User: The target is an Lrp/AsnC ligand binding domain-containing protein from a DPANN group archaeon. Where does my antibody Fv sit on it?

Target: MALKAMIIAYVLIIAKSGTEKSVVSELKHYKEIVDAEILYGEYDILAKIKVKEIADLNEFLLSKVRRVDGVEKTSTLISAA

Starting Fv: VH: EVKLHQSGAELVNPGASVKISCKAPGYPFIGHRTEWVKQRPGHGLEWIGEIAPMKRTANYNEKFKDKATFTADTSSNTAYMQLSSLTSDDSAVYYCAKGLFLYWGQGTTVTVSS VL: DIELTQSPSSMYASLGERVTITCKASQDISEYLNWFQQKPGKSPKTLIYHSDTLNDGVPSRFSGSGSGQDYSLIISSLEFEDMGIYYCLQLYSLPYTFGGGTKLELK

The predicted pose of the binder on its target:
């Protein structure tokens, strides 16, 4: 059995006003979402994402996260450690 | 347990239209997409399409794009599917679902007289 | 469209038996696969989502596994209330598609 390093990323989300809770609720149905929470400030939601490789992260962001109704903008930070 | 409530059974004439409703509880479902599914014997389950209630945008299965029309009313947390130009092939049980299919409605039976 | 092929199409099993139902996708669907149960005259009930995650309120005798194109639903010890039809559903890409179902009957 091989140990496999996972990619950790943090996605900051700007959501349409009034949709913050529904965006978090829908995101949490994805196994890749380790956690998601509502913020005060420039961004509305912080989501922690765990995937096997960078290609999976890009696919998840484009095909799942950005498709959630209410998501207007995302900004992705990939964990260096 | 979260339950989606659909409108009641319909008995309709060929060529008519029918509109099925799907009402969800309040939060967190206000922004969740509503999925629509057709089930009939011999044809299994077919995804009809979905609607994003906040953007009011829909994605239709190509097979149903000229048959089904989706709308949504966010103030009542209710999605609608209208089926037009009904034929006997439209006789089926229709389901709504939300939360990436984690929550299902009870189904609405549509019977087109022939 | 992504085709899902379930096996078997129907089966008989005894109480307490371990039951395995499979779903093969026509392409890699990256574990975006749900399993749901439907009893006669009732609405679907989702058992497993994202290949292997047990839905709230579903008994622990149900489990899911798989990756790529090959997925399985397992009932570790069959109970009477488990009779019904089991379906897989892919949520990888539009149009979403369903397997043909597996009818599970008591022997």

Reply: It covers helices and loops around S25, H29, K31, E32, K64, R67 and D69. The structures are modeled, so every binding effect is a prediction rather than a measurement. H: and L: mark the binder's heavy and light chains, target residues have no prefix, and numbering is sequential along each chain.

User: What about H:L102I, L:L91K and L:Y96S? H:L102 rests against H29, the L:L91 backbone hydrogen-bonds to K64, and L:Y96 bonds to R67.

Reply: This mutant ranks far worse than the start. No reliable pose emerges, so the cause is uncertain, though lysine near K64 may be repelled.

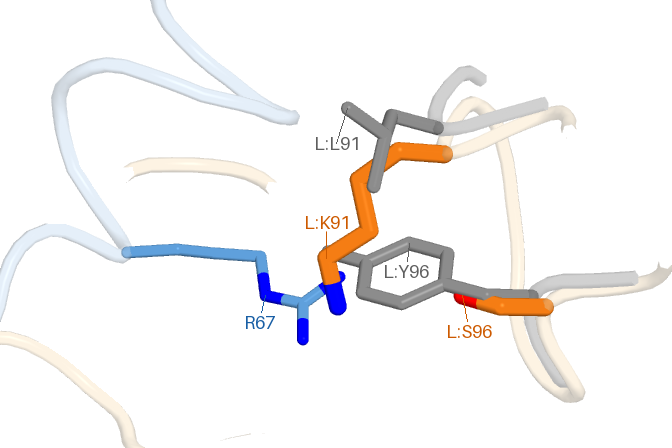
L:L91K and L:Y96S near R67, with old side chains gray, new ones orange and target residues blue. Throughout, dashed lines are the polar contacts of just the one model drawn; the discussion ignores those that don't recur across predictions.

User: And L:S30K? That serine has no stable partner.

Reply: It is predicted to bind far better and becomes the running best. The lysine forms a salt bridge with D56, while L:Y92 gains contact with E59. Positive charge apparently suits this acidic patch.

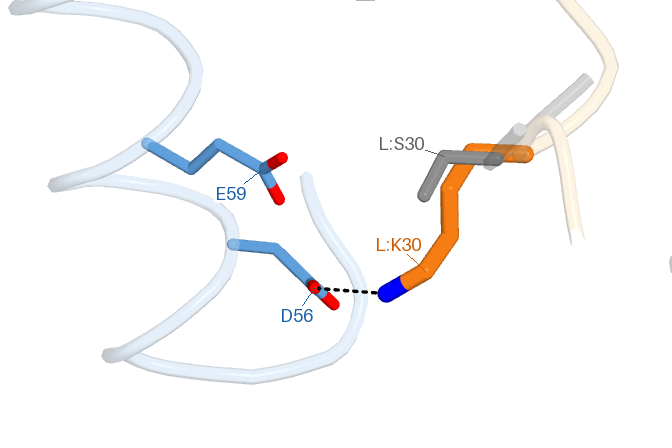
L:S30K beside D56 and E59.

User: What of L:Y32F with L:Y92V? L:Y32 lies against Y30 and K64 and bonds to E32; L:Y92 engages E59 and K64.

Reply: The pair is predicted to be very damaging. No dependable structure results, but losing the hydroxyls that can bond to those glutamates is a plausible cause.

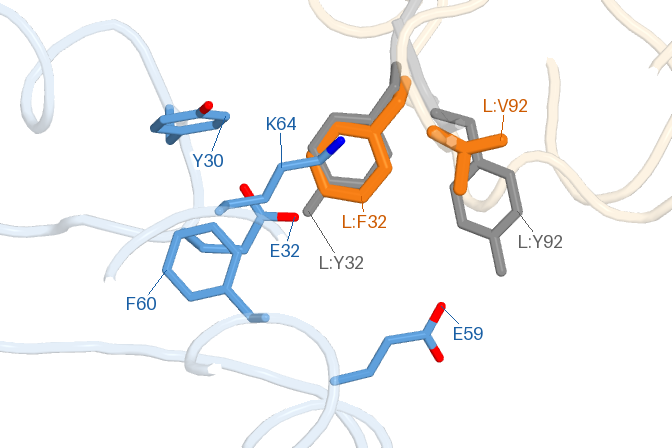
L:Y32F and L:Y92V among Y30, E32, E59 and K64.

User: How about H:H32Q with H:L102I? The histidine bonds to the S22 backbone, and the leucine touches H29.

Reply: Together they are predicted to be helpful, and both carry forward. The glutamine only grazes the target and the isoleucine stays on H29. New hydrogen bonds from the H:I30 backbone to S22 and from H:K55 to the R66 backbone suggest an indirect benefit.

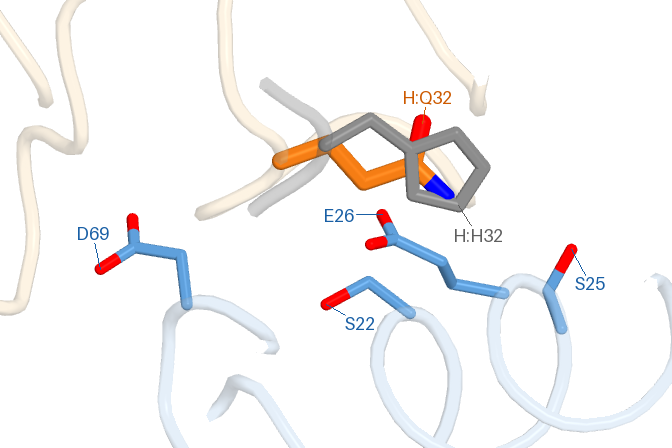
H:H32Q near S22, S25, E26 and D69.

User: H:Y27 touches K21, and H:E50 forms a salt bridge with R67. What do H:Y27L and H:E50Y do?

Reply: They rank far worse than the running best. The leucine finds no lasting contact, the new tyrosine hardly reaches R67, and L:Y96 loses its bond there. Removing R67's countercharge probably contributes.

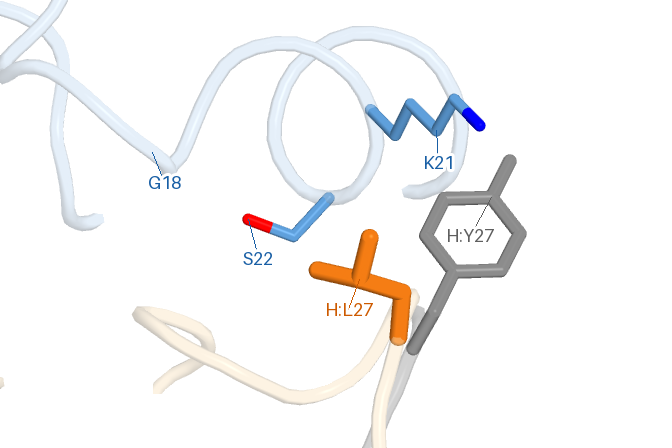
H:Y27L near G18, K21 and S22.

User: Consider H:A52P, H:K55M and L:L94S. H:A52 touches D69, H:K55 bonds to R66, D69 and V71, and L:L94 skims R67.

Reply: That combination is predicted to be very harmful, with no trustworthy pose. Methionine cannot replace lysine's side-chain bonds to the target backbone, and proline may distort CDR-H2.

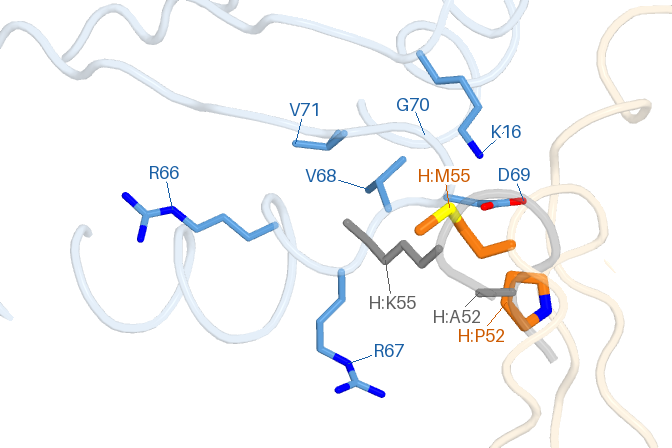
H:K55M and H:A52P near R66, D69 and V71.

User: What about H:R33H, L:Y92F and L:Y96R? H:R33 and L:Y96 hydrogen-bond to R67, and L:Y92 to E59 and K64.

Reply: This mutant is predicted to bind far worse. The histidine loses the bond to R67's backbone, the phenylalanine loses E59, and the new arginine puts positive charge beside R67. Those costs seem to outweigh a new H:E35 salt bridge to R67.

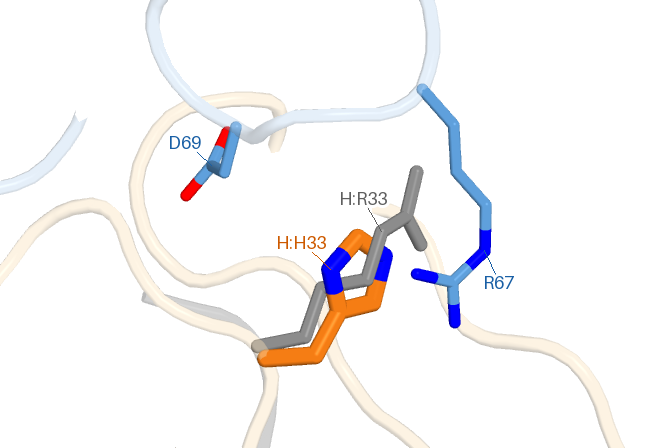
H:R33H beside R67 and D69.

User: And H:L100K, L:D52N and L:Y96F? H:L100 leans on E26 and Y30, L:D52 pairs with K31, and L:Y96 bonds to R67.

Reply: These rank far worse, and the binder cannot be placed reliably. Charging a packing leucine or neutralizing K31's partner could be responsible.

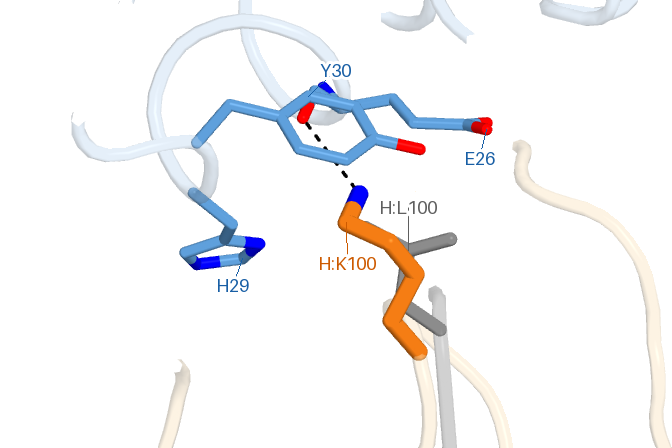
H:L100K near E26, H29 and Y30.

User: What does L:Y96N do alone, given that tyrosine's bond to R67?

Reply: It is predicted to be tolerated, ranking about level, and is not kept. The asparagine has no stable contact, while H:R33 gains a salt bridge with E26. The tyrosine's bond looks dispensable, so its loss alone may not explain the earlier setbacks.

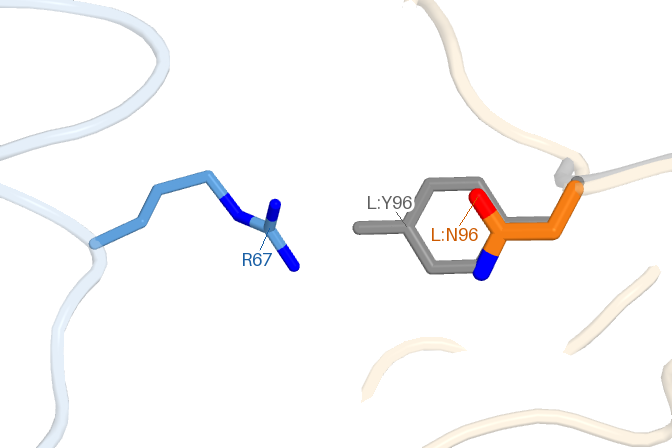
L:Y96N beside R67.

User: How do H:G31E, H:K55N and L:Y32R fare? The glycine grazes D69, the lysine bonds to R66, D69 and V71, and the tyrosine contacts Y30, E32 and K64.

Reply: They are predicted to be strongly damaging. The asparagine trades the R66 and V71 bonds for G70, and the glutamate merely brushes S22. The arginine pairs with E32 and E59 but leaves Y30 and sits near positive K64, which may offset that gain.

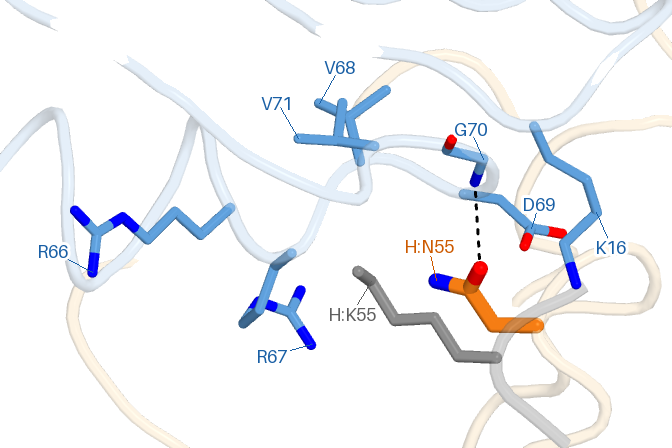
H:K55N near R66, D69, G70 and V71.

User: What if L:Y32W replaces that same tyrosine, while L:D52S replaces K31's salt-bridge partner?

Reply: Predicted binding is far worse. Tryptophan reaches F60 but loses the hydrogen bond to E32, and serine offers K31 only a hydrogen bond. Extra packing apparently cannot replace these polar interactions.

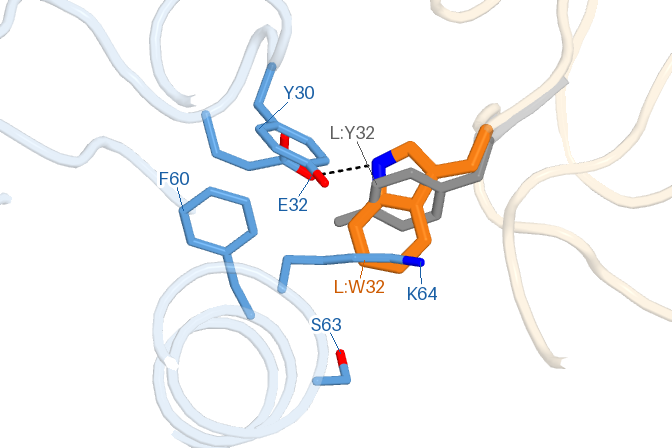
L:Y32W among Y30, E32, F60 and K64.

User: In the running best, H:Y27 touches K21 and L:K30 pairs with E59. What about H:Y27R with L:K30D?

Reply: The mutant ranks far worse. The arginine scarcely meets S22, while the aspartate loses the salt bridge and lies near negative E32. That fits a preference for positive charge at L:30, although both mutations may contribute.

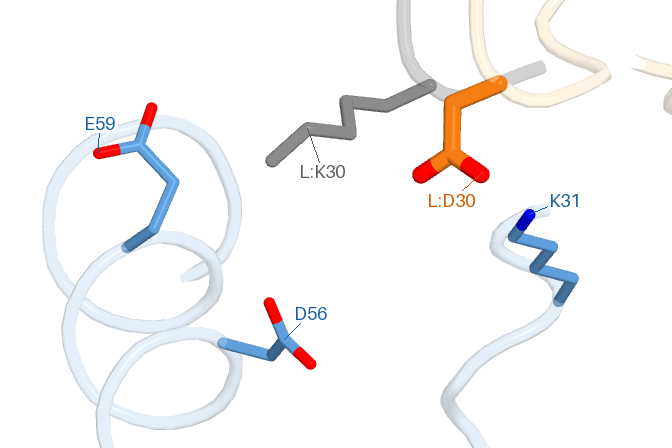
L:K30D near K31, D56 and E59.

User: And L:K30H with L:Y49V, changing that E59 partner and a framework tyrosine lying against H29?

Reply: This pair is predicted to be very harmful. Neither new residue keeps a steady contact, probably because histidine is mostly uncharged and valine is too short.

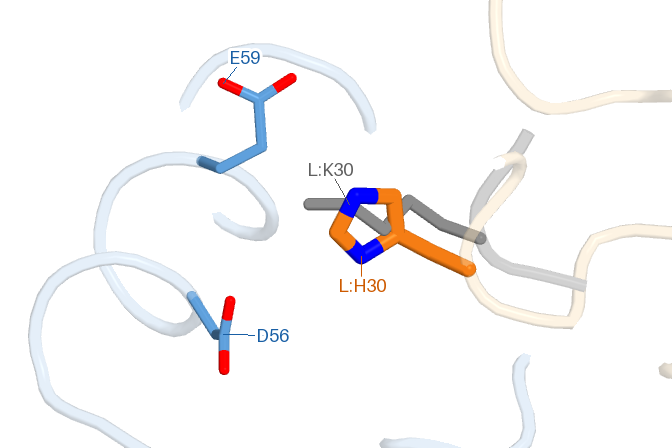
L:K30H near D56 and E59.

User: What about H:Q32H, H:M54Q and H:G99L? H:Q32 only skims the target, H:M54 contacts K16, T19 and D69, and H:G99 grazes H29.

Reply: The set is predicted to be advantageous and becomes the running best. The restored histidine bonds to S22 and S25, the glutamine keeps methionine's contacts, and the leucine settles against E26 and H29. The added bonds and packing may both help, but no mutation is isolated.

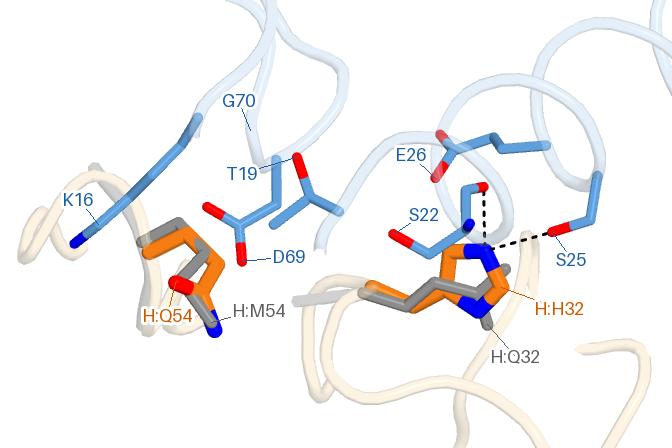
H:M54Q and H:Q32H near K16, T19, S22, S25 and D69.

User: H:I102 rests on H29. How does H:I102S compare?

Reply: It is predicted to bind worse. Serine hydrogen-bonds to H29, which suggests that nonpolar packing is worth more here than a polar link.

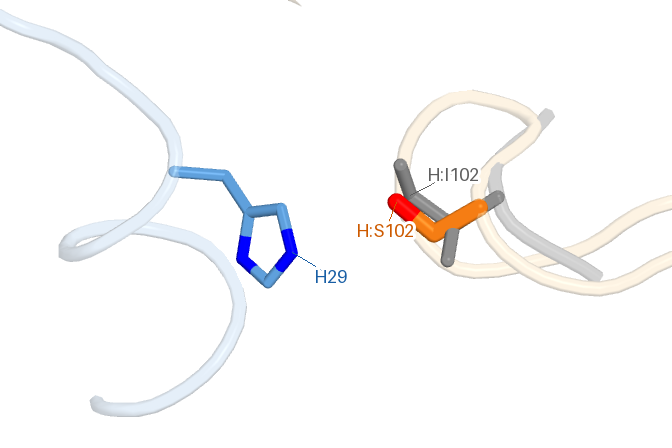
H:I102S beside H29.

User: And H:G31A, H:A52G and H:Q54I? H:G31 brushes S22 and D69, H:A52 touches D69, and H:Q54 contacts K16, T19 and D69.

Reply: They are predicted to be harmless, with no clear gain, so the running best stands. The isoleucine keeps the same partners and the new alanine engages T19 and S22. Reduced contact at H:52 and H:K55 may cancel that benefit.

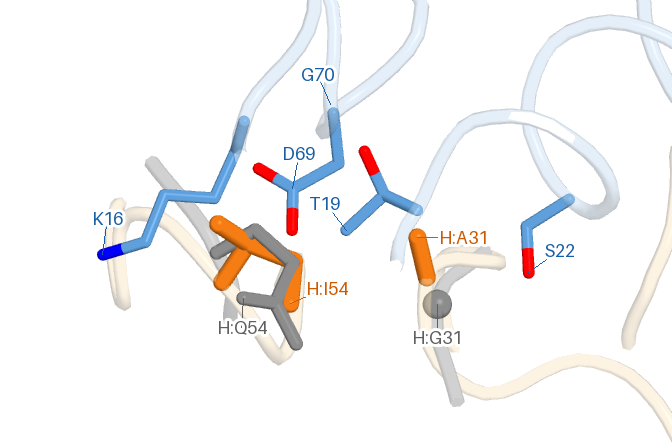
H:Q54I and H:G31A near K16, T19, S22 and D69.

User: What of H:G31I with H:E50D, changing that lightly touching glycine and R67's salt-bridge partner?

Reply: They rank far worse. Yet the isoleucine meets T19 and S22, and the aspartate still pairs with R67. H:K55 and L:H50 lose some contact, but the contacts do not clearly explain so large a drop.

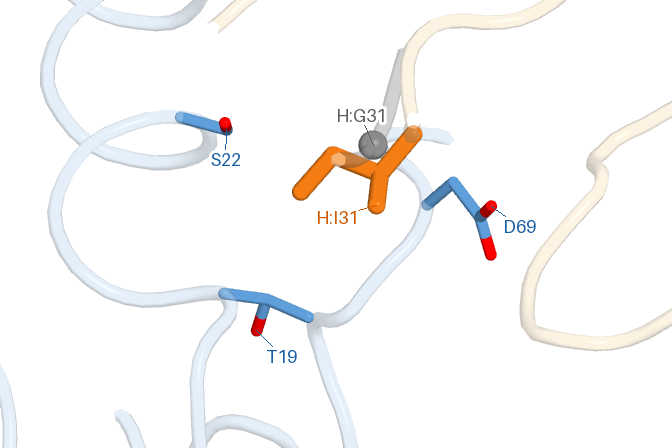
H:G31I near T19, S22 and D69.

User: How about H:P53V with H:L99Y? The proline hardly reaches D69, and the leucine lies against E26 and H29.

Reply: This mutant is predicted to bind worse, despite a valine backbone bond to D69 and tyrosine bonds to S25 and H29. The contacts leave that unexplained, though losing proline's rigidity might matter.

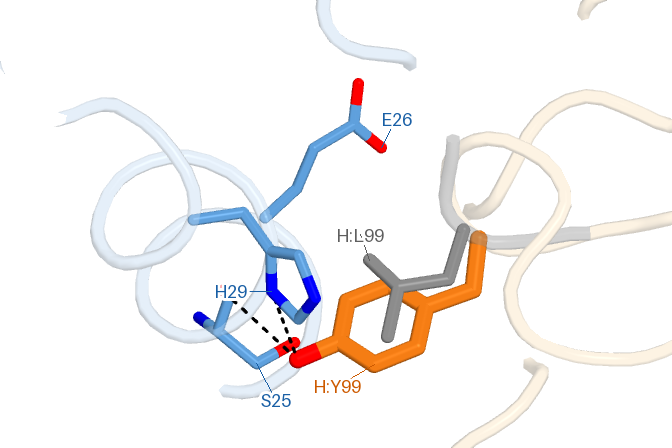
H:L99Y beside S25, E26 and H29.

User: Which design is best overall, and what does this target want?

Reply: The best carries L:S30K, H:M54Q, H:G99L and H:L102I. It is predicted to bind far better than the start, with a confidently modeled interface.

Final Fv: VH: EVKLHQSGAELVNPGASVKISCKAPGYPFIGHRTEWVKQRPGHGLEWIGEIAPQKRTANYNEKFKDKATFTADTSSNTAYMQLSSLTSDDSAVYYCAKLLFIYWGQGTTVTVSS VL: DIELTQSPSSMYASLGERVTITCKASQDIKEYLNWFQQKPGKSPKTLIYHSDTLNDGVPSRFSGSGSGQDYSLIISSLEFEDMGIYYCLQLYSLPYTFGGGTKLELK

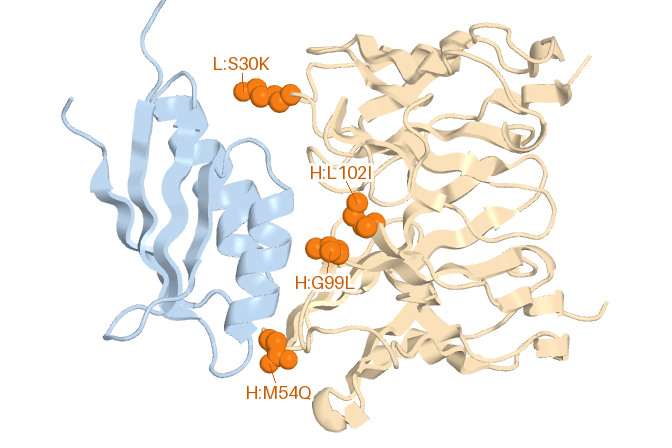
The final complex, with the target pale blue, the binder pale orange and side chains that differ from the start as orange spheres.

The predictions most clearly favor lysine at L:30, facing D56 and E59, and a nonpolar side chain at H:102, against H29. Evidence from combined mutations also favors leucines at H:99 and H:100 along E26, H29 and Y30, tyrosines at L:32 and L:92 for E32 and E59, glutamate at H:50 for R67, aspartate at L:52 for K31, and lysine at H:55 for the backbone around D69.

H:54 appears more permissive, keeping its contacts as methionine, glutamine or isoleucine, and L:96 tolerates asparagine. The predictions argue against removing salt bridges, adding like charges beside charged target residues, or trading nonpolar packing on H29 for a hydrogen bond.